# Mutating a nanobody against a bacterial UPF0145 protein

The target was the bacterial UPF0145 protein DCL42_08745, possibly just one domain of it: MLITTTTSIDGRKVVEYKGIVTTQVFMGVNLFKDIFSGFRDIVGGRSKAMETEFNKAKELLLRELGDEAVNLRANAIIGLKIDFEDVGKVSGNAFMLLGTGTGVIIE

The starting binder was a 114-residue nanobody: QVQLVETGGGLVQPGGSLRLSCTASGFTFSSRARTWYRQAPGKQRELVAVIYGSGRTTNYTDSVRGRFTISRDNTKNMVYLQMNSLKPEDTAVYYCNVFSPSSWGQGTQVTVSS

Modelled complex:
């Protein structure tokens, strides 16, 4: 599925707006390790484990948004925004990504 | 406003099984990750399991991996936690949540004791 941060897709026509797609993904599959507290303290390239967890979370977020768009019978997502949130109050030392976009049909 | 009701807790012997259920109302269910937490006496509430909106991806805290299974039924607005091979250290009040930091149910007590 085509997913873009832009409000339009050059060379394609948005013919229908299907609705908002949004989901949340925990950053870090090991939710209960102190990896995320070290995330705040690490400077430079020493955070390879944190970069790996971020990339995994981003890939999962895009997949979950795509699944939601399919459920709306959309064929693309426009206006994607990804936000980083500290959810430590709810889930301990954890962060998550919030993704929001608009499911559309393009020709 | 989100309302959450946990059921299915009880007293069980070590090695036994329980299935917890969570009903939720006041939100659209199909796009949200669902979670189970637990809180033992004198301890902070801890995340136990997560299932994402598609139902295809799950994750667990290490102490329950391989023993507990989270699942969801979006047509019934339900989330479940199948708990197998229960141990005394699993004794806690279990809560479900939808990432609403101010909205918790009463929970359901699980007691694993000889």
């Amino acid at each position: 599925m085509l997913i873009t941060t832009t409000t339009s897709i050059d060379g394609r026509k948005v013919v229908e707006y299907k609705g908002i797609v949004t989901t949340q993904v925990f950053m870090g599959v090991n939710l209960f390790k102190d990896i995320f507290s070290g995330f705040r303290d690490i400077v430079g390239g020493r955070s390879k484990a944190m970069e790996t967890e971020f990339n995994k979370a981003k890939e999962l977020l895009l997949r979950e948004l795509g699944d939601e768009a399919v459920n709306l019978r959309a064929n693309a997502i426009i206006g994607l925004k990804i936000d980083f949130e500290d959810v430590g109050k709810v889930s301990g030392n954890a962060f998550m990504l919030l993704g929001t976009g608009t499911g559309v049909i393009i020709e | 406003q989100v309302q959450l009701v946990e059921t299915g807790g009880g007293l069980v012997q070590p090695g036994g099984s329980l299935r917890l259920s969570c009903t939720a109302s006041g939100f659209t269910f199909s796009s949200r990750a669902r979670t189970w937490y637990r809180q033992a006496p004198g301890k902070q509430r801890e995340l136990v399991a997560v299932i994402y909106g598609s139902g295809r991806t799950t994750n667990y805290t290490d102490s329950v991996r391989g023993r507990f299974t989270i699942s969801r039924d979006n047509t019934k607005n339900m989330v479940y936690l199948q708990m197998n091979s229960l141990k005394p250290e699993d004794t806690a009040v279990y809560y479900c949540n939808v990432f609403s930091p101010s909205s918790w149910g009463q929970g359901t007590q699980v007691t694993v004791s000889s």

The target site spanned strand residues (Ile20, Thr22 to Phe26, Met96), a helical face (Leu60, Glu64, Asp67, Glu68) and loops (Val29, Asn30, Val90 to Ala94). Numbering runs sequentially along each chain, not by an antibody scheme.

All structures and outcomes here were predicted, and binding was never measured. Each variant was built on the baseline, the best design up to that point. The starting nanobody could not be placed on the target with confidence.

## S30K and R32G

This pair of CDR1 mutations ranked better than the start and became the baseline. The nanobody now had a pose, although Lys30 made no lasting contact and Gly32 only grazed the target's Gln24. Removing a bulky arginine may have let the loop approach the strand, but neither mutation was tested alone.

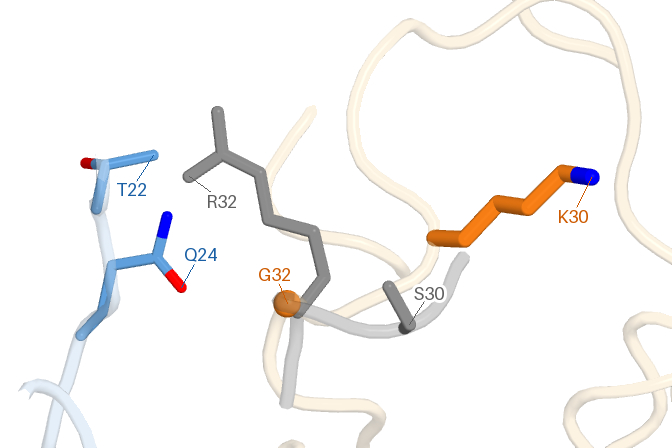
R32G and S30K near target Thr22 and Gln24, with old side chains in gray, new ones in orange and target residues in blue. Only one of the repeated predictions is pictured each time, with dashes for its possible hydrogen bonds; the text goes by what most predictions agree on, which may be fewer bonds.

## T58G and S100H

The calculation strongly favored these mutations, and both were kept. In CDR3, His100 packed against the target's Met96, where serine had made no stable contact. CDR2 position 58 stayed off the target either way.

Elsewhere, binder Ala33 met Gln24, and the backbones of framework Arg45 and Leu47 hydrogen-bonded to the target's Gly92 and Ser91. Leu47 left target Leu31 and Phe32, and binder Thr57 left Leu60, so the gain may reflect a broader reseating.

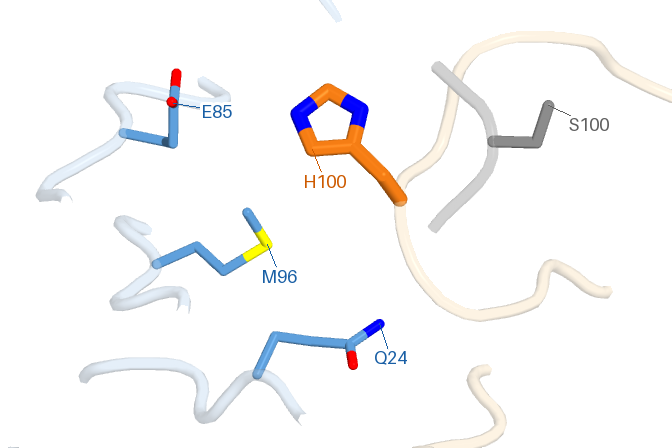
S100H near target Gln24, Glu85 and Met96, with the old binder laid onto the new pose.

## V98L

V98L, in CDR3, was predicted to impair binding severely. Valine had brushed the target's Gln24, while leucine found no consistent partner. New contacts formed elsewhere, but binder Phe29, Ala33 and Thr35 lost their packing on Thr22, Gln24 and Phe26. The longer side chain may have displaced CDR1.

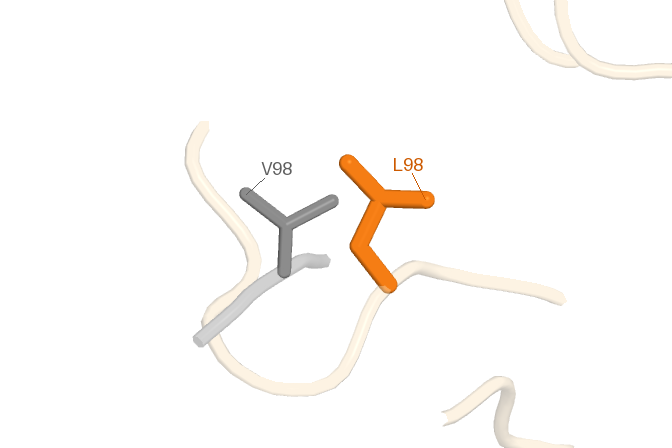
V98L, with no target residue close enough to be drawn.

## F99Y

With F99Y, also in CDR3, the ranking was essentially unchanged, and the baseline stood. Tyrosine kept phenylalanine's packing and backbone hydrogen bond with the target's Gln24, but lost its contacts with target Thr22 and Leu98. The added hydroxyl seemed tolerated without contributing anything.

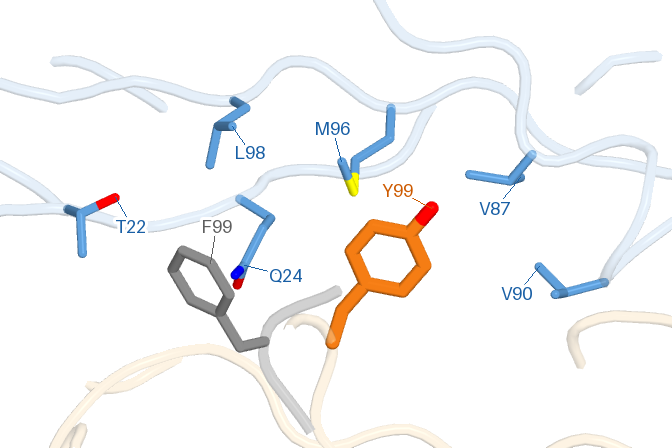
F99Y among target Thr22, Gln24, Val87, Val90, Met96 and Leu98.

## F99S and H100Y

Combining F99S with H100Y ranked far worse. No reliable pose remained. Serine removed the ring that had lain against the target's strands, while tyrosine put a larger ring at the position facing Met96. Either could have been responsible.

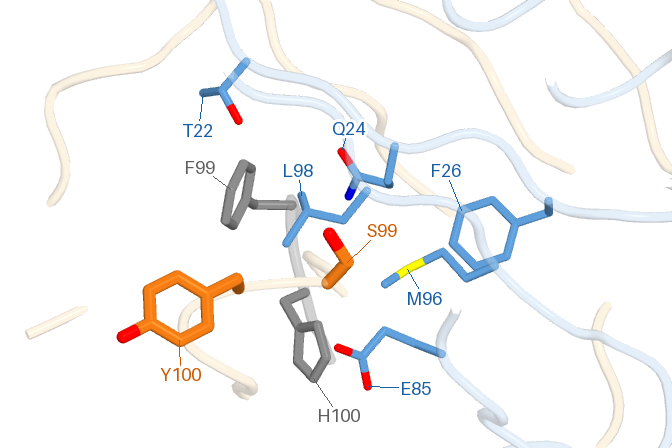
F99S and H100Y near target Thr22, Gln24, Phe26 and Met96, with the variant laid onto the earlier pose.

## A33Q and V98M

The calculation disfavored A33Q with V98M. In CDR1, Gln33 added hydrogen bonds to the target's Thr23 and Gln24, where alanine had simply packed on Gln24. The binder's Met98 lost valine's light touch. The pose shifted, pulling binder Phe29, Thr35 and Tyr37 off Thr22, Phe26 and Ser91. The new hydrogen bonds apparently did not repay that loss.

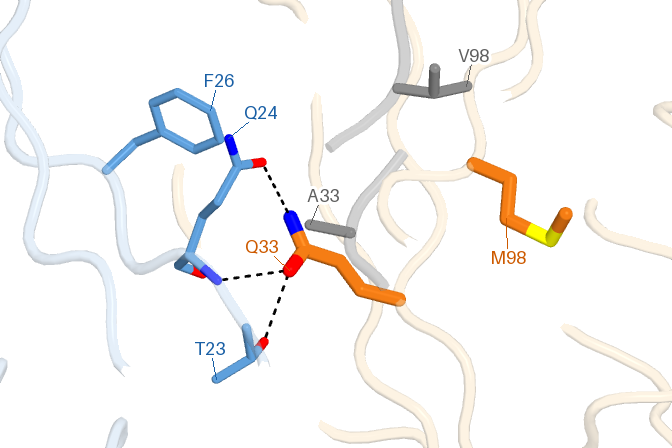
A33Q and V98M beside target Thr23, Gln24 and Phe26.

## G32T and G53H

Replacing these two glycines ranked much worse. Thr32 lost glycine's faint contact with the target's Thr23, and His53, in CDR2, only skimmed Glu64 and Asn71. Binder Phe29 and Ala33 came off the strand, and Leu47 lost its bond to Ser91. One or both positions may need glycine's small size or flexibility.

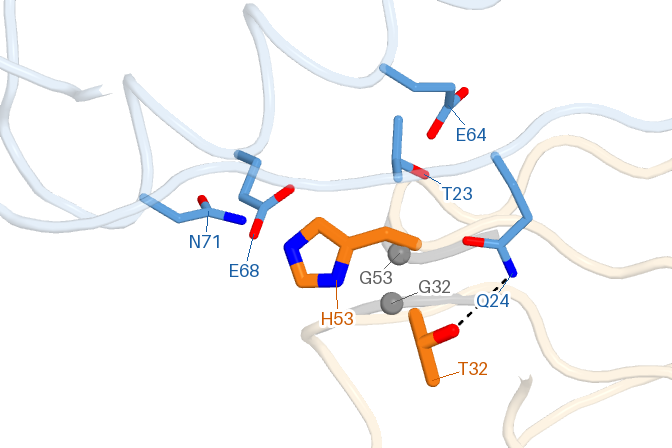
G53H and G32T near target Thr23, Gln24, Glu64, Glu68 and Asn71.

## Y52W and R56K

A large loss in binding was predicted for this CDR2 pair. The model could no longer settle on a pose. Tyr52 had packed against the target's Val25, Leu60 and Glu64 and hydrogen-bonded to the Phe26 backbone, while Arg56 had formed salt bridges with Glu64 and Asp67. Lysine keeps the charge, so tryptophan's bulk and missing hydroxyl are plausible, though unproven, causes.

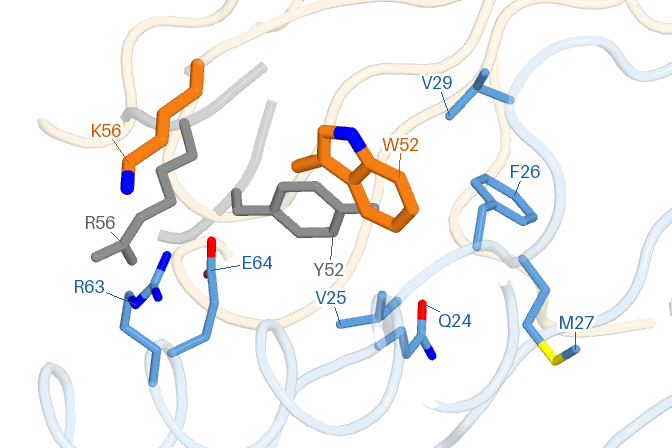
Y52W and R56K near target Val25, Phe26, Arg63 and Glu64.

## F29Y and S54G

F29Y with S54G was heavily disfavored. Its placement became uncertain. In CDR1, Phe29 had rested on the target's Thr22, and in CDR2, Ser54 had bonded to Glu64 through both backbone and side chain. The variant added a hydroxyl to a packing ring and removed one from a polar contact, and the effects could not be separated.

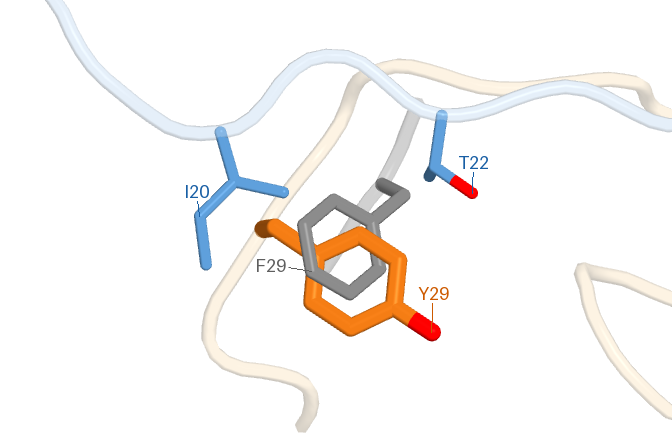
F29Y beside target Ile20 and Thr22.

## S31Y and P101L

This variant ranked worse. In CDR1, Tyr31 traded serine's hydrogen bond to the target's Glu68 for packing on Glu68 and Asn71. In CDR3, Leu101 lost proline's contact with Val90. Binder Leu47 also let go of Ser91, Asn93 and Ala94, suggesting a looser hold on that target loop.

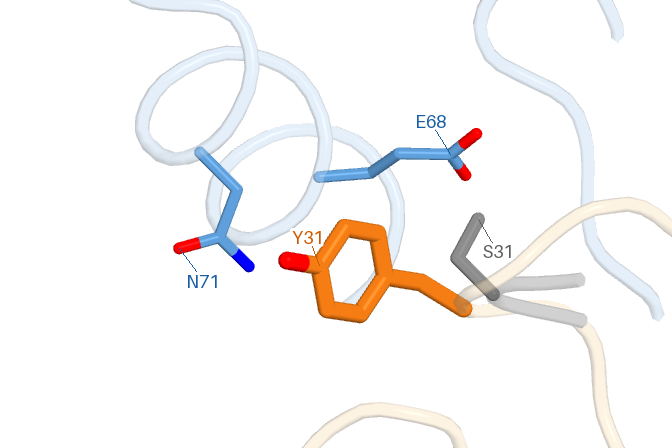
S31Y beside target Glu68 and Asn71.

## S31V and T35Q

Together, these CDR1 mutations were predicted to impair binding greatly. No dependable pose emerged. Valine lacks the hydroxyl that serine had offered the target's Glu68, and glutamine may have been too long to replace Thr35 against Phe26.

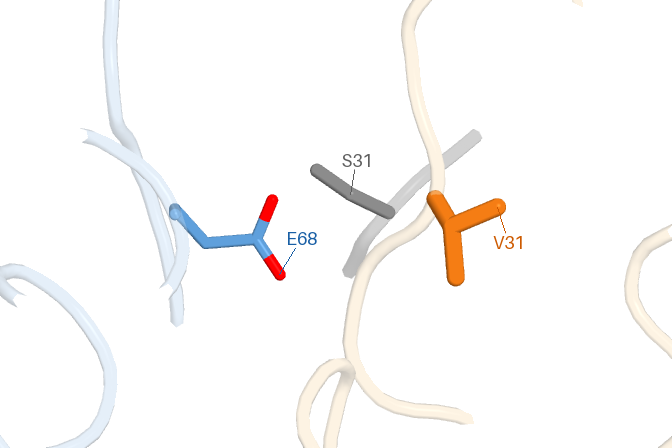
S31V beside target Glu68.

## G32A and Y52H

G32A with Y52H ranked far below the baseline. Like glycine, Ala32 made only glancing contact. His52 still packed on the target's Val25 and Glu64, but lost Leu60 and the bond to the Phe26 backbone, perhaps for lack of reach. Despite some new contacts, binder Arg45 and Leu47 also lost their backbone bonds to the Ser91 to Asn93 loop.

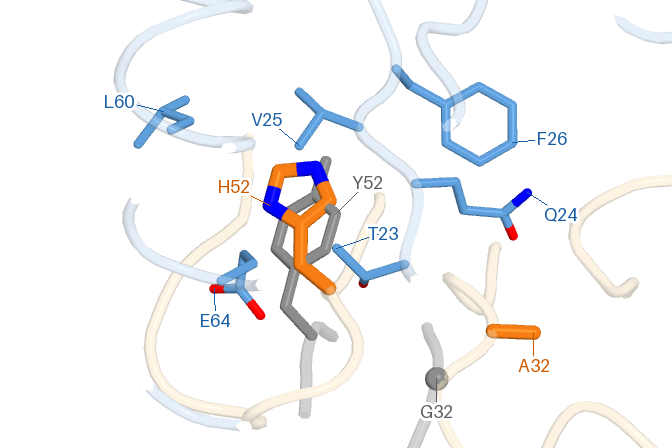
Y52H and G32A near target Gln24, Val25, Phe26, Leu60 and Glu64.

## R56Y

R56Y was predicted to improve binding and became the new baseline. Tyrosine gave up arginine's salt bridges with the target's Glu64 and Asp67 and packed on Leu60 instead. Binder Asn59 took over from Tyr60 at Phe26, and Asp62 bonded to target Asn30. An aromatic ring on a hydrophobic patch may be worth more here than salt bridges, particularly since arginine had also lain against the positively charged Arg63.

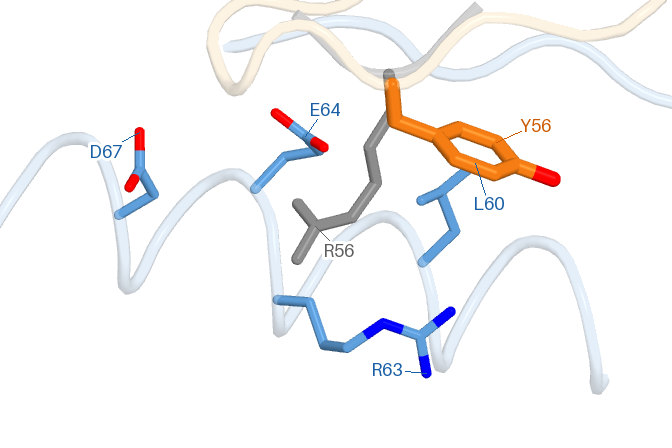
R56Y beside target Leu60, Arg63, Glu64 and Asp67.

## S54Y and N59E

The calculation strongly disfavored this CDR2 pair. The pose was no longer trustworthy. Tyrosine may have crowded the spot where Ser54 bonded to the target's Glu64. Glutamate, unlike Asn59, cannot donate a side-chain hydrogen bond, and it would bring a charge next to the target's hydrophobic Phe26.

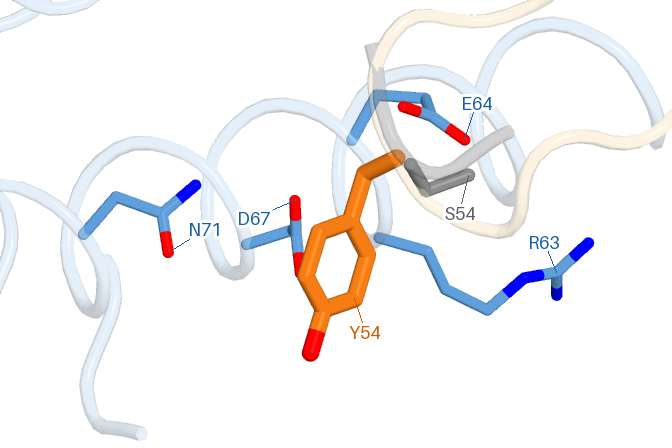
S54Y near target Arg63, Glu64, Asp67 and Asn71, with the variant laid onto the earlier pose.

## Y56R and H100S

Restoring these two starting residues ranked far worse. Arg56 regained its salt bridges but sat close to the like charge of the target's Arg63. Ser100 no longer reached Met96, and binder Asn59 left Phe26. The drop was larger than the gain from R56Y, which suggests that His100 mattered too.

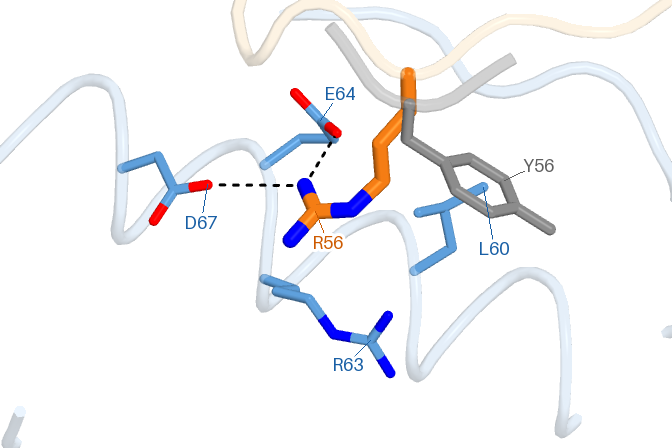
Y56R beside target Leu60, Arg63, Glu64 and Asp67.

## H100L

H100L ranked about level with the baseline and was not carried forward. Leucine packed on the target's Met96 just as histidine had, and binder Ser54 picked up contact with Asp67. Position 100 appeared to need enough bulk to reach the methionine more than it needed histidine's polarity.

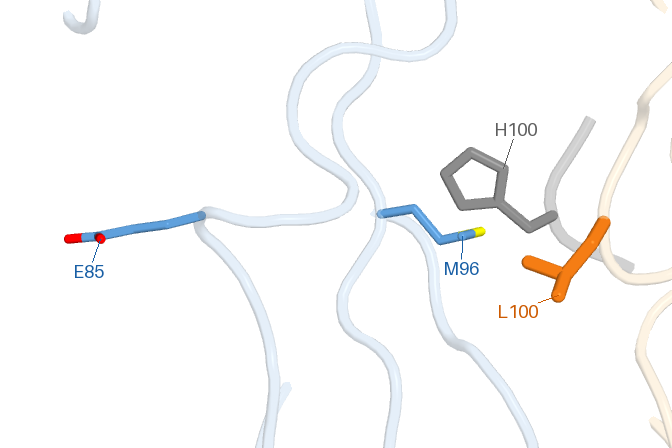
H100L beside target Glu85 and Met96.

## S31N and P101Y

These mutations were predicted to impair binding. Asn31 still touched the target's Glu68 but lost serine's hydrogen bond, and Tyr101 lost proline's packing on Val90. Binder Asn59 and Tyr60 also lost their bonds to Phe26 and Asn30. As with S31Y and P101L, both positions changed at once, so neither could be singled out.

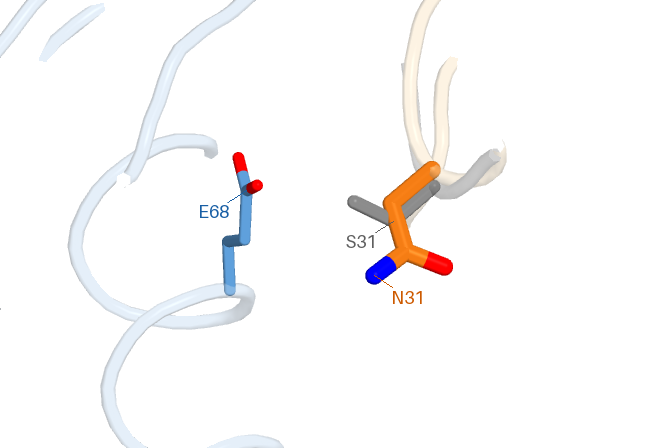
S31N beside target Glu68.

## The resulting design

The best design overall carried S30K, R32G, T58G, S100H and R56Y. It ranked far better than the start, with moderate confidence in its predicted interface.

Its sequence was: QVQLVETGGGLVQPGGSLRLSCTASGFTFKSGARTWYRQAPGKQRELVAVIYGSGYTGNYTDSVRGRFTISRDNTKNMVYLQMNSLKPEDTAVYYCNVFHPSSWGQGTQVTVSS

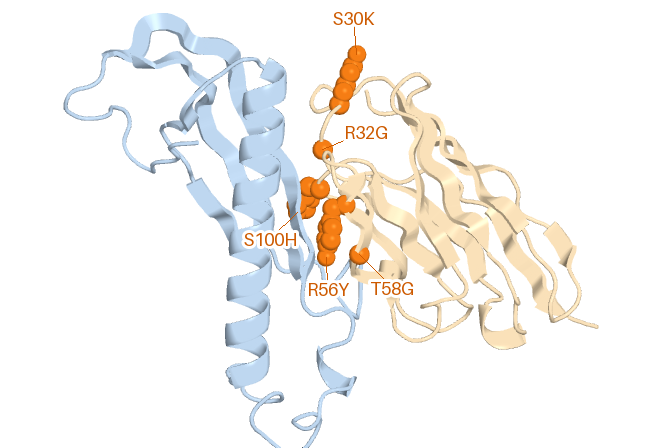
The final complex, with the target in pale blue, the binder in pale orange and side chains that differ from the start as orange spheres.

## What this target wants from a binder

The predictions favor a binder that covers the strands, the helix and the loops together. On the helical side, they favor tyrosines at binder positions 52 and 56, the first bridging the target's Val25, Phe26 and Leu60, the second resting on Leu60. Small hydroxyl-bearing serines at 31 and 54 supply hydrogen bonds to Glu68 and Glu64.

On the strands, the favored arrangement has binder Phe29 on Thr22, compact Ala33 at Gln24, and Thr35, Val50 and Asn59 around Phe26. Position 99 accepts phenylalanine or tyrosine, and position 100 accepts histidine or leucine against Met96. The framework holds the target's loops, with Arg45 and Leu47 bonding through their backbones to Ser91 through Asn93, and Tyr60 and Asp62 meeting Asn30. Binder Pro101 and Trp104 cover Val90.

The clearest things to avoid are leucine in place of Val98 and arginine in place of Tyr56. Variants that enlarged Gly32, Ala33, Thr35 or Gly53, or replaced Phe29, Ser31, Tyr52, Ser54, Asn59 or Pro101, were also disfavored, though always with a second mutation present. An added hydrogen bond or salt bridge was no guarantee of a better prediction when packing elsewhere was lost.